# A nanobody against a nucleotidyl transferase domain protein

The target is a polymerase nucleotidyl transferase domain-containing protein from an unclassified Elusimicrobiota bacterium, and the sequence may cover just one of its domains.

Target sequence: MIDQEIVNRTIPILKSYGVARASIFGSFVRGEQTPKSDIDLLIQPPLGMTLFGLGGLCSDLEDALHRPVDLVQYDFIKPSLRKTIMNEKIDIL

The binder is a nanobody (VHH), which starts as: QVQLVESGGGLVQPGRSLRLSCAASGYTLSRKLVAWYRQAPGKQRELVASIGSGGYANYADSVKGRFTISRDNGKNTVYLQMNSLKPEDTAVYYCNVKALDYWGQGTQVTVSS

Folding the sequences together gives this model.
Amino acid sequence: MIDQEIVNRTIPILKSYGVARASIFGSFVRGEQTPKSDIDLLIQPPLGMTLFGLGGLCSDLEDALHRPVDLVQYDFIKPSLRKTIMNEKIDIL
Amino acid sequence: QVQLVESGGGLVQPGRSLRLSCAASGYTLSRKLVAWYRQAPGKQRELVASIGSGGYANYADSVKGRFTISRDNGKNTVYLQMNSLKPEDTAVYYCNVKALDYWGQGTQVTVSS
Repeated sequence: MIDQEIVNRTIPILKSYGVARASIFGSFVRGEQTPKSDIDLLIQPPLGMTLFGLGGLCSDLEDALHRPVDLVQYDFIKPSLRKTIMNEKIDIL
Repeated sequence: QVQLVESGGGLVQPGRSLRLSCAASGYTLSRKLVAWYRQAPGKQRELVASIGSGGYANYADSVKGRFTISRDNGKNTVYLQMNSLKPEDTAVYYCNVKALDYWGQGTQVTVSS
């Protein structure tokens, strides 16, 4: 069960950066999160977004969510984890 | 107390330019995600442009190439430069600080012959 407050705060920030596709995965979708757990997000960055843009997005998400955020791009999921992540993910955007 | 004040709106002819300002007091805008939205009568509020904590700017397709968002940390102000204005740009323009979910009061832009 995913925390709707996290989703509601995340989506507007992603949209402000021009991200049109995103999913949440990891401990939050498995119900294993603690108060200090990272939020794991898959995103498809818009064309032309730089690593500095991604860093800024991560920082803005952490600021709004008050916890660490790990951003993973769909195209760069580690191959050994791809099946697990794609099976467990919940699309939010 | 935190205040966001939008200014720089007005009545202009098509093809002209305006520069909107979003000035903050009681809150530092540097390294904050700030967005401009607009709302025309009878329509929902829509994202126009944003500037992220690292300076990455994003624009709605309808304004891309014509509008530029920027930040002046020394003045604690975010700007929206609007060039080549069209009648369809007529709206109240709002700035919003995402971390606070805080909105300014808005500034009216009217583009008309």

The site is mostly helical, taking in target residues from R9 to Y17 and from F52 to A64, with G18, M49, T50 and H66 in loops. Numbering runs sequentially along each chain, with no antibody scheme. All structures and binding effects here are model predictions, not experimental findings.

Each round changes the template, meaning the best design so far, and compares the result with it.

## The middle of CDR2

### Round 1

Problem: Does S53N with Y56L weaken or strengthen the binder's predicted grip?

Solution: It weakens it greatly, and the template stays. The binder's S53 hydrogen-bonds to the target's D60 and G56 backbone, while its Y56 rests against the target's Y17, M49 and G53. The variant cannot be placed reliably. A bulkier residue at 53 or the missing ring at 56 could be responsible.

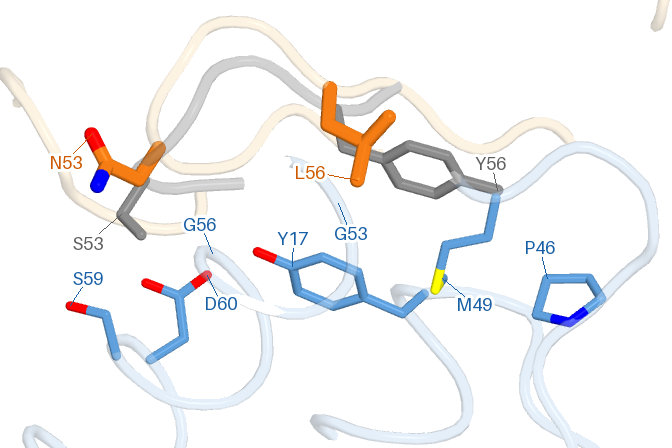
S53N and Y56L are laid onto the earlier pose near the target's Y17, M49 and D60, with old side chains gray, new ones orange and target residues blue. Only one of the repeated predictions is pictured each time, with dashes for its possible hydrogen bonds; the text follows the consensus of the predictions, so the two can differ.

### Round 2

Problem: If the binder carries A57I, is its binding predicted to get stronger?

Solution: Yes, and A57I joins the template. Neither alanine nor isoleucine touches the target steadily, so the contacts do not explain the gain. The branched side chain may help support CDR2.

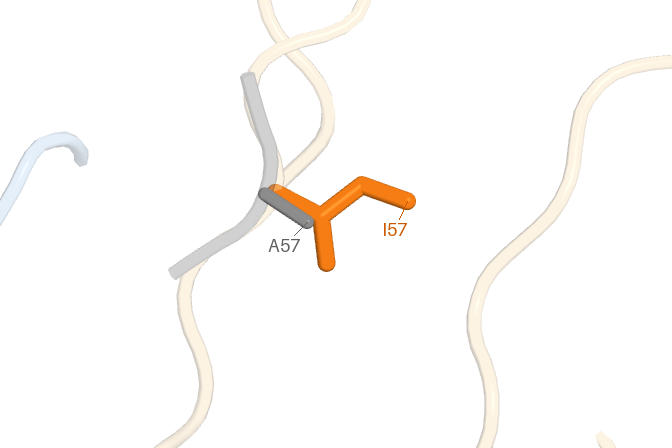
A57I is shown with no target residue close enough to draw.

## CDR1 and CDR2 around the target's D60

### Round 3

Problem: Where does the variant with L33D and A99Y land relative to the template?

Solution: Far below it in predicted binding. The binder's L33 nestles among the target's I13, S16, Y17 and D60, and A99 in CDR3 only grazes the target's R9, D63 and A64. No dependable pose remains. Aspartate may repel D60 and tyrosine may crowd the surface, but the effects cannot be separated.

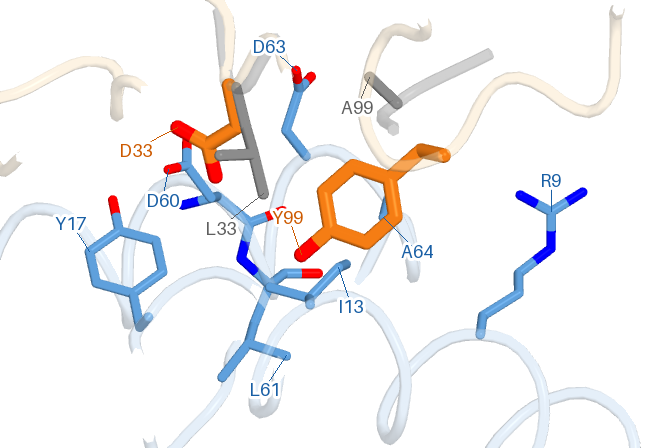
L33D and A99Y are laid onto the earlier pose near the target's R9, I13, Y17, D60, D63 and A64.

### Round 4

Problem: What verdict does L33N earn?

Solution: Very unfavourable; predicted binding falls steeply. Leucine's packing against the target's I13, S16, Y17 and D60 gives way to an uncertain pose. Asparagine is similar in size and uncharged, which suggests that polarity is the trouble.

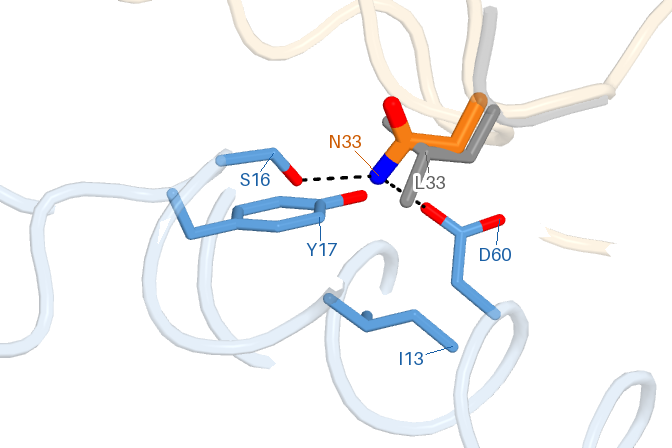
L33N is shown with the target's I13, S16, Y17 and D60.

### Round 5

Problem: How is predicted binding affected by L33Q?

Solution: Very negatively. With glutamine replacing leucine on that same patch, the binder again has no convincing placement. A longer amide is apparently no substitute for hydrocarbon beside the target's I13 and Y17.

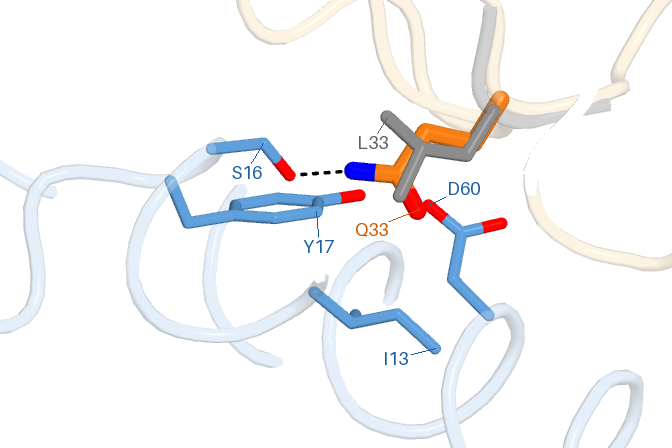
L33Q is shown with the target's I13, S16, Y17 and D60.

### Round 6

Problem: Does S53R loosen or tighten the modelled grip?

Solution: It loosens it. Arginine forms salt bridges with the target's D60 and D63, leans on S59, and makes backbone hydrogen bonds with Y17 and D60. However, serine's bond to the target's G56 backbone and its side-chain bond to D60 are gone. A close-fitting hydroxyl seems worth more here than the added charge pairs.

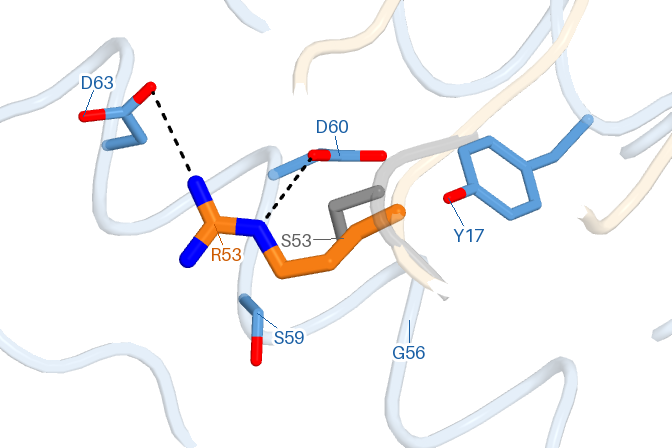
S53R is shown with the target's Y17, G56, S59, D60 and D63.

### Round 7

Problem: With G52N, is the binder expected to bind more strongly?

Solution: No, far more weakly. The binder's G52 just brushes the target's Y17 and D60, and with asparagine the model finds no trustworthy arrangement. There may be no room for this side chain, or the loop may need glycine's backbone freedom.

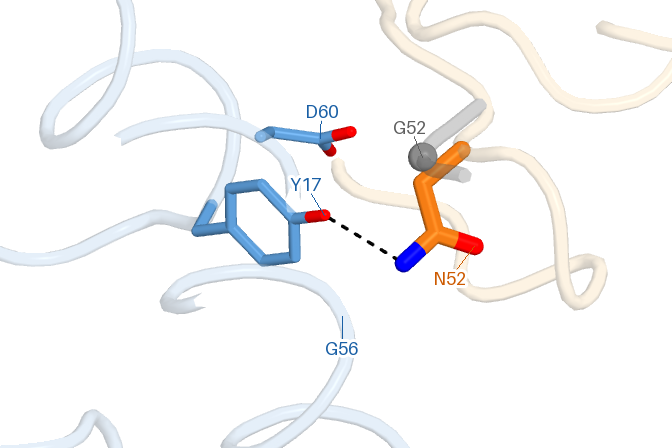
G52N is shown with the target's Y17, G56 and D60.

## The flanks of the interface

### Round 8

Problem: Where does the variant with G54N and K98L stand against the template?

Solution: Far above it in predicted binding, and both changes are kept. In CDR2, G54 has no steady contact, whereas N54 hydrogen-bonds to the target's F52 backbone and packs against F52 and G56. In CDR3, leucine meets the target's P12 and I13 just as lysine does, and plausibly suits that nonpolar pair better.

Elsewhere in the binder, Y56 reaches the target's F52 and framework L47 reaches S16, while L33 loses touch with S16. Neither change can be credited alone.

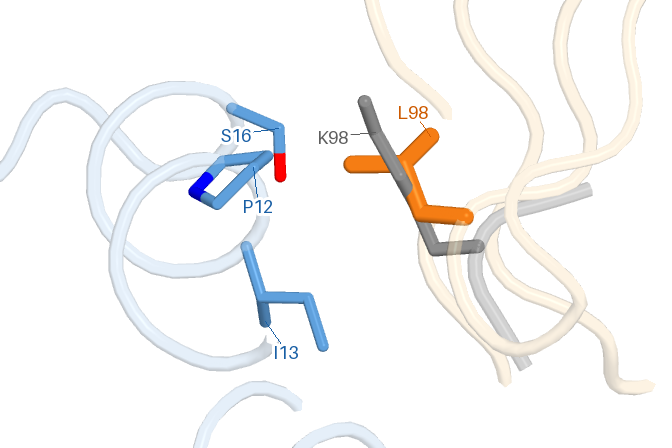
K98L is shown with the target's P12, I13 and S16.

### Round 9

Problem: What is the verdict on N58D?

Solution: Strongly unfavourable; modelled binding drops sharply. The binder's N58, in CDR2, hydrogen-bonds to the target's S16 backbone and lies against Y17. The aspartate variant has no well-defined pose. Its shape is nearly the same, so the likely causes are the negative charge and the loss of a hydrogen-bond donor.

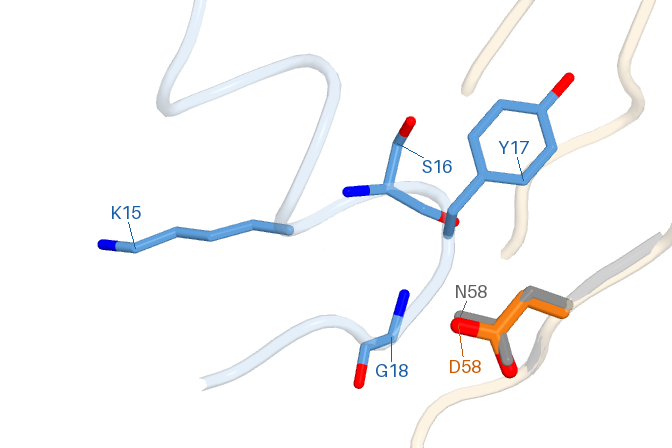
N58D is laid onto the earlier pose beside the target's K15, S16, Y17 and G18.

### Round 10

Problem: How does L100K affect predicted binding?

Solution: Positively, and it enters the template. Leucine at this CDR3 position has no lasting contact, and lysine only skims the target's H66. That hardly explains the gain, though an exposed position may simply suit a charged residue better.

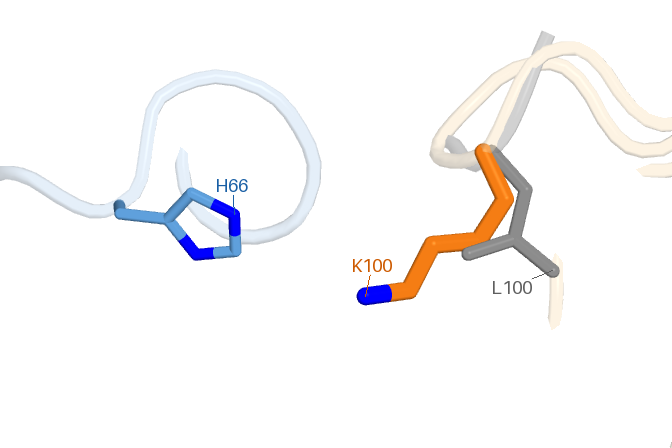
L100K is shown with the target's H66.

## The patch around the target's S16 and Y17

### Round 11

Problem: Does N58E weaken or strengthen the computed grip?

Solution: It weakens it. Glutamate still touches the target's Y17, but asparagine's packing on S16 and hydrogen bond to its backbone disappear. Both acids fall short, which fits the idea that position 58 needs a neutral donor.

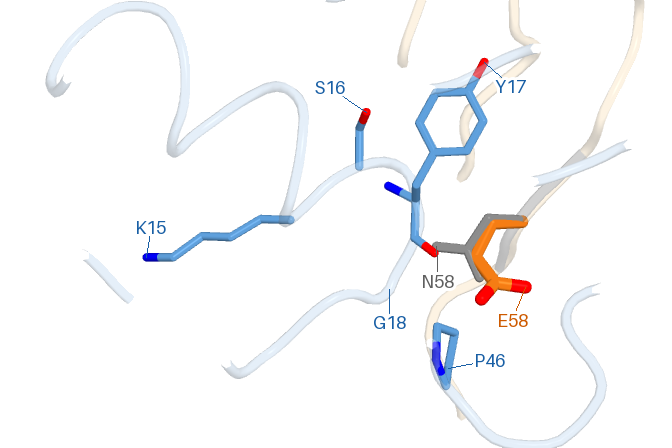
N58E is shown with the target's K15, S16, Y17, G18 and P46.

### Round 12

Problem: If the binder carries S50Q, does predicted binding get stronger?

Solution: No, it gets much weaker. The binder's S50, in CDR2, sits against the target's S16 and hydrogen-bonds to its backbone. With glutamine the complex cannot be modelled with confidence. An amide can also form hydrogen bonds, so size is the likelier obstacle.

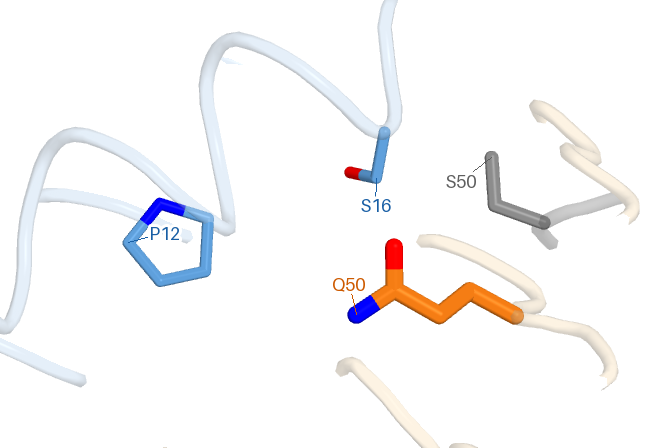
S50Q is shown with the target's P12 and S16.

### Round 13

Problem: Where does the Y56S variant fall relative to the template?

Solution: Below it in predicted binding. The binder's tyrosine spans the target's Y17, M49, F52 and G53, while serine reaches only Y17. This largely nonpolar surface appears to reward a broad ring.

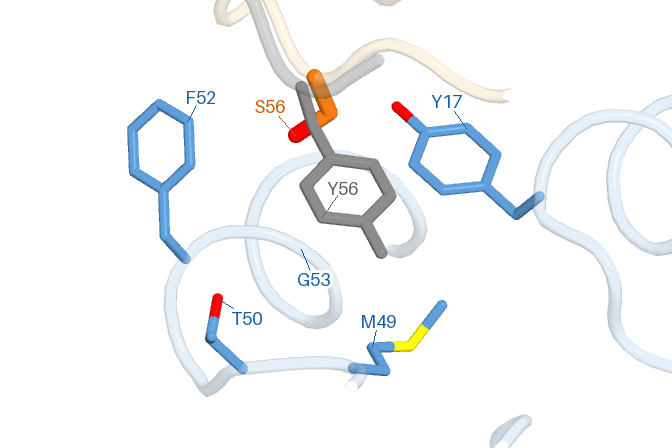
Y56S is shown with the target's Y17, M49, T50, F52 and G53.

### Round 14

Problem: What verdict does S50P receive?

Solution: Neutral; predicted binding is about level, and the template keeps serine. Proline still rests on the target's S16 but makes no hydrogen bond, and the binder's N58 stops packing against S16 and Y17. Compactness therefore seems to matter more at position 50 than the hydroxyl does.

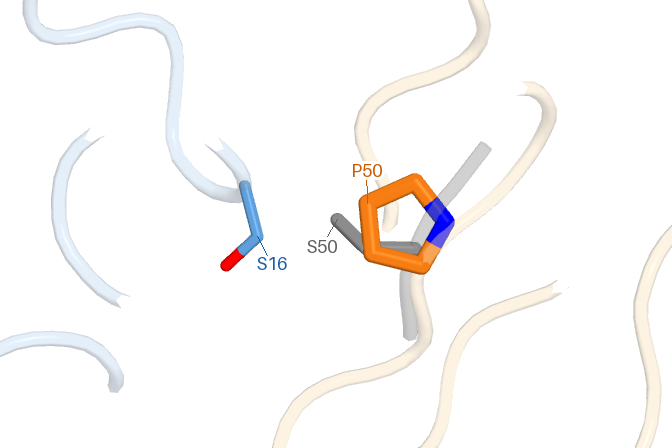
S50P is shown with the target's S16.

### Round 15

Problem: How is modelled binding affected by S50R?

Solution: Very negatively. In place of serine's close contact with the target's S16, there is no credible pose. Arginine, like glutamine, is probably too long for a space that accepts serine and proline.

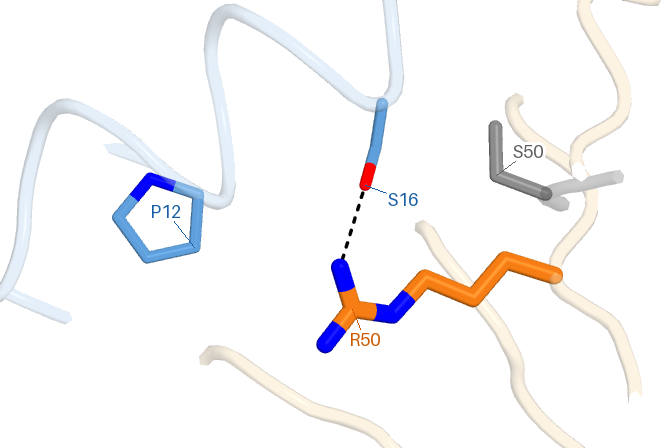
S50R is shown with the target's P12 and S16.

## The target's surface from F52 to D60

### Round 16

Problem: Does L33A with N54D weaken or strengthen the predicted grip?

Solution: It weakens it greatly. Leucine covers the target's I13, Y17 and D60, but alanine scarcely reaches D60. Aspartate stays against the target's F52 without asparagine's hydrogen bond to that backbone. The binder's L47, Y56 and N58 also lose their packing on the target's S16, F52 and Y17, respectively. The interface loosens widely, and either change may contribute.

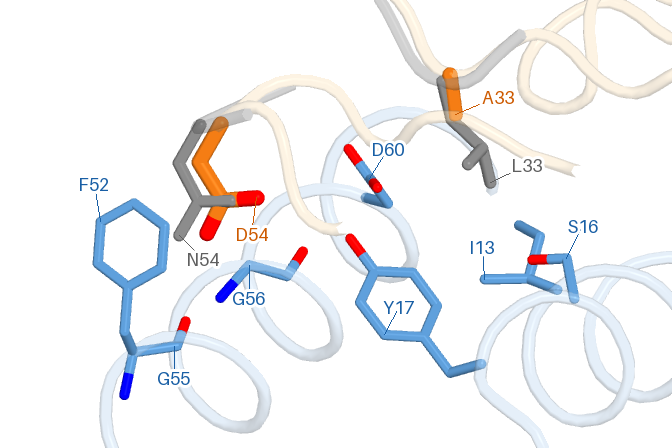
L33A and N54D are shown with the target's I13, Y17, F52, G56 and D60.

### Round 17

Problem: With S53T, is binding expected to get stronger?

Solution: No, it weakens instead. Threonine keeps the backbone hydrogen bond to the target's D60 and packs against S59 and D60, but serine's side-chain hydrogen bond to D60 is lost. The extra methyl group may turn the hydroxyl away.

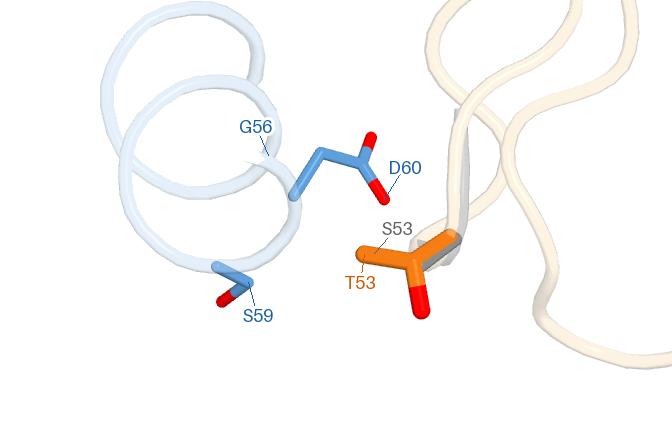
S53T is shown with the target's G56, S59 and D60.

## The assembled interface

The best design overall is the template from round 10, carrying G54N, A57I, K98L and L100K. Its predicted binding is far better than the starting design's, and its interface is modelled with confidence.

Final sequence: QVQLVESGGGLVQPGRSLRLSCAASGYTLSRKLVAWYRQAPGKQRELVASIGSNGYINYADSVKGRFTISRDNGKNTVYLQMNSLKPEDTAVYYCNVLAKDYWGQGTQVTVSS

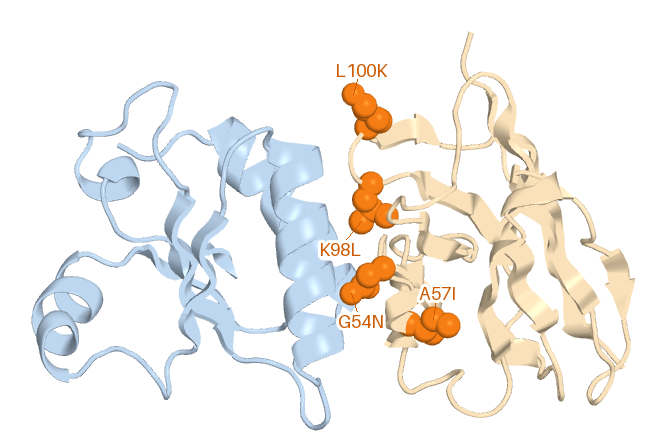
The whole final complex has the target in pale blue and the binder in pale orange, with side chains that differ from the start as orange spheres.

## What this target wants

The predictions favor nonpolar cover at the heart of the site: the binder's L33 against the target's I13, Y17 and D60, and its Y56 across Y17, M49, F52 and G53. The binder's L47 on the target's S16 and A99 on A64 add further packing.

They also favor small, neutral hydrogen-bonding residues, with the binder's S53 facing the target's D60 and N58 facing the S16 backbone. Position 50 needs a compact side chain, either serine or proline, and position 52 is best left as glycine.

The binder's N54 against the target's F52 and L98 against P12 and I13 are favored as a pair. I57 and K100 also help predicted binding, for reasons the contacts leave open.

The predictions argue against polar residues at binder position 33, long side chains at 50, acids at 58 and shrinking 56 to serine. At 53 they disfavor both threonine and arginine, even though arginine gains salt bridges.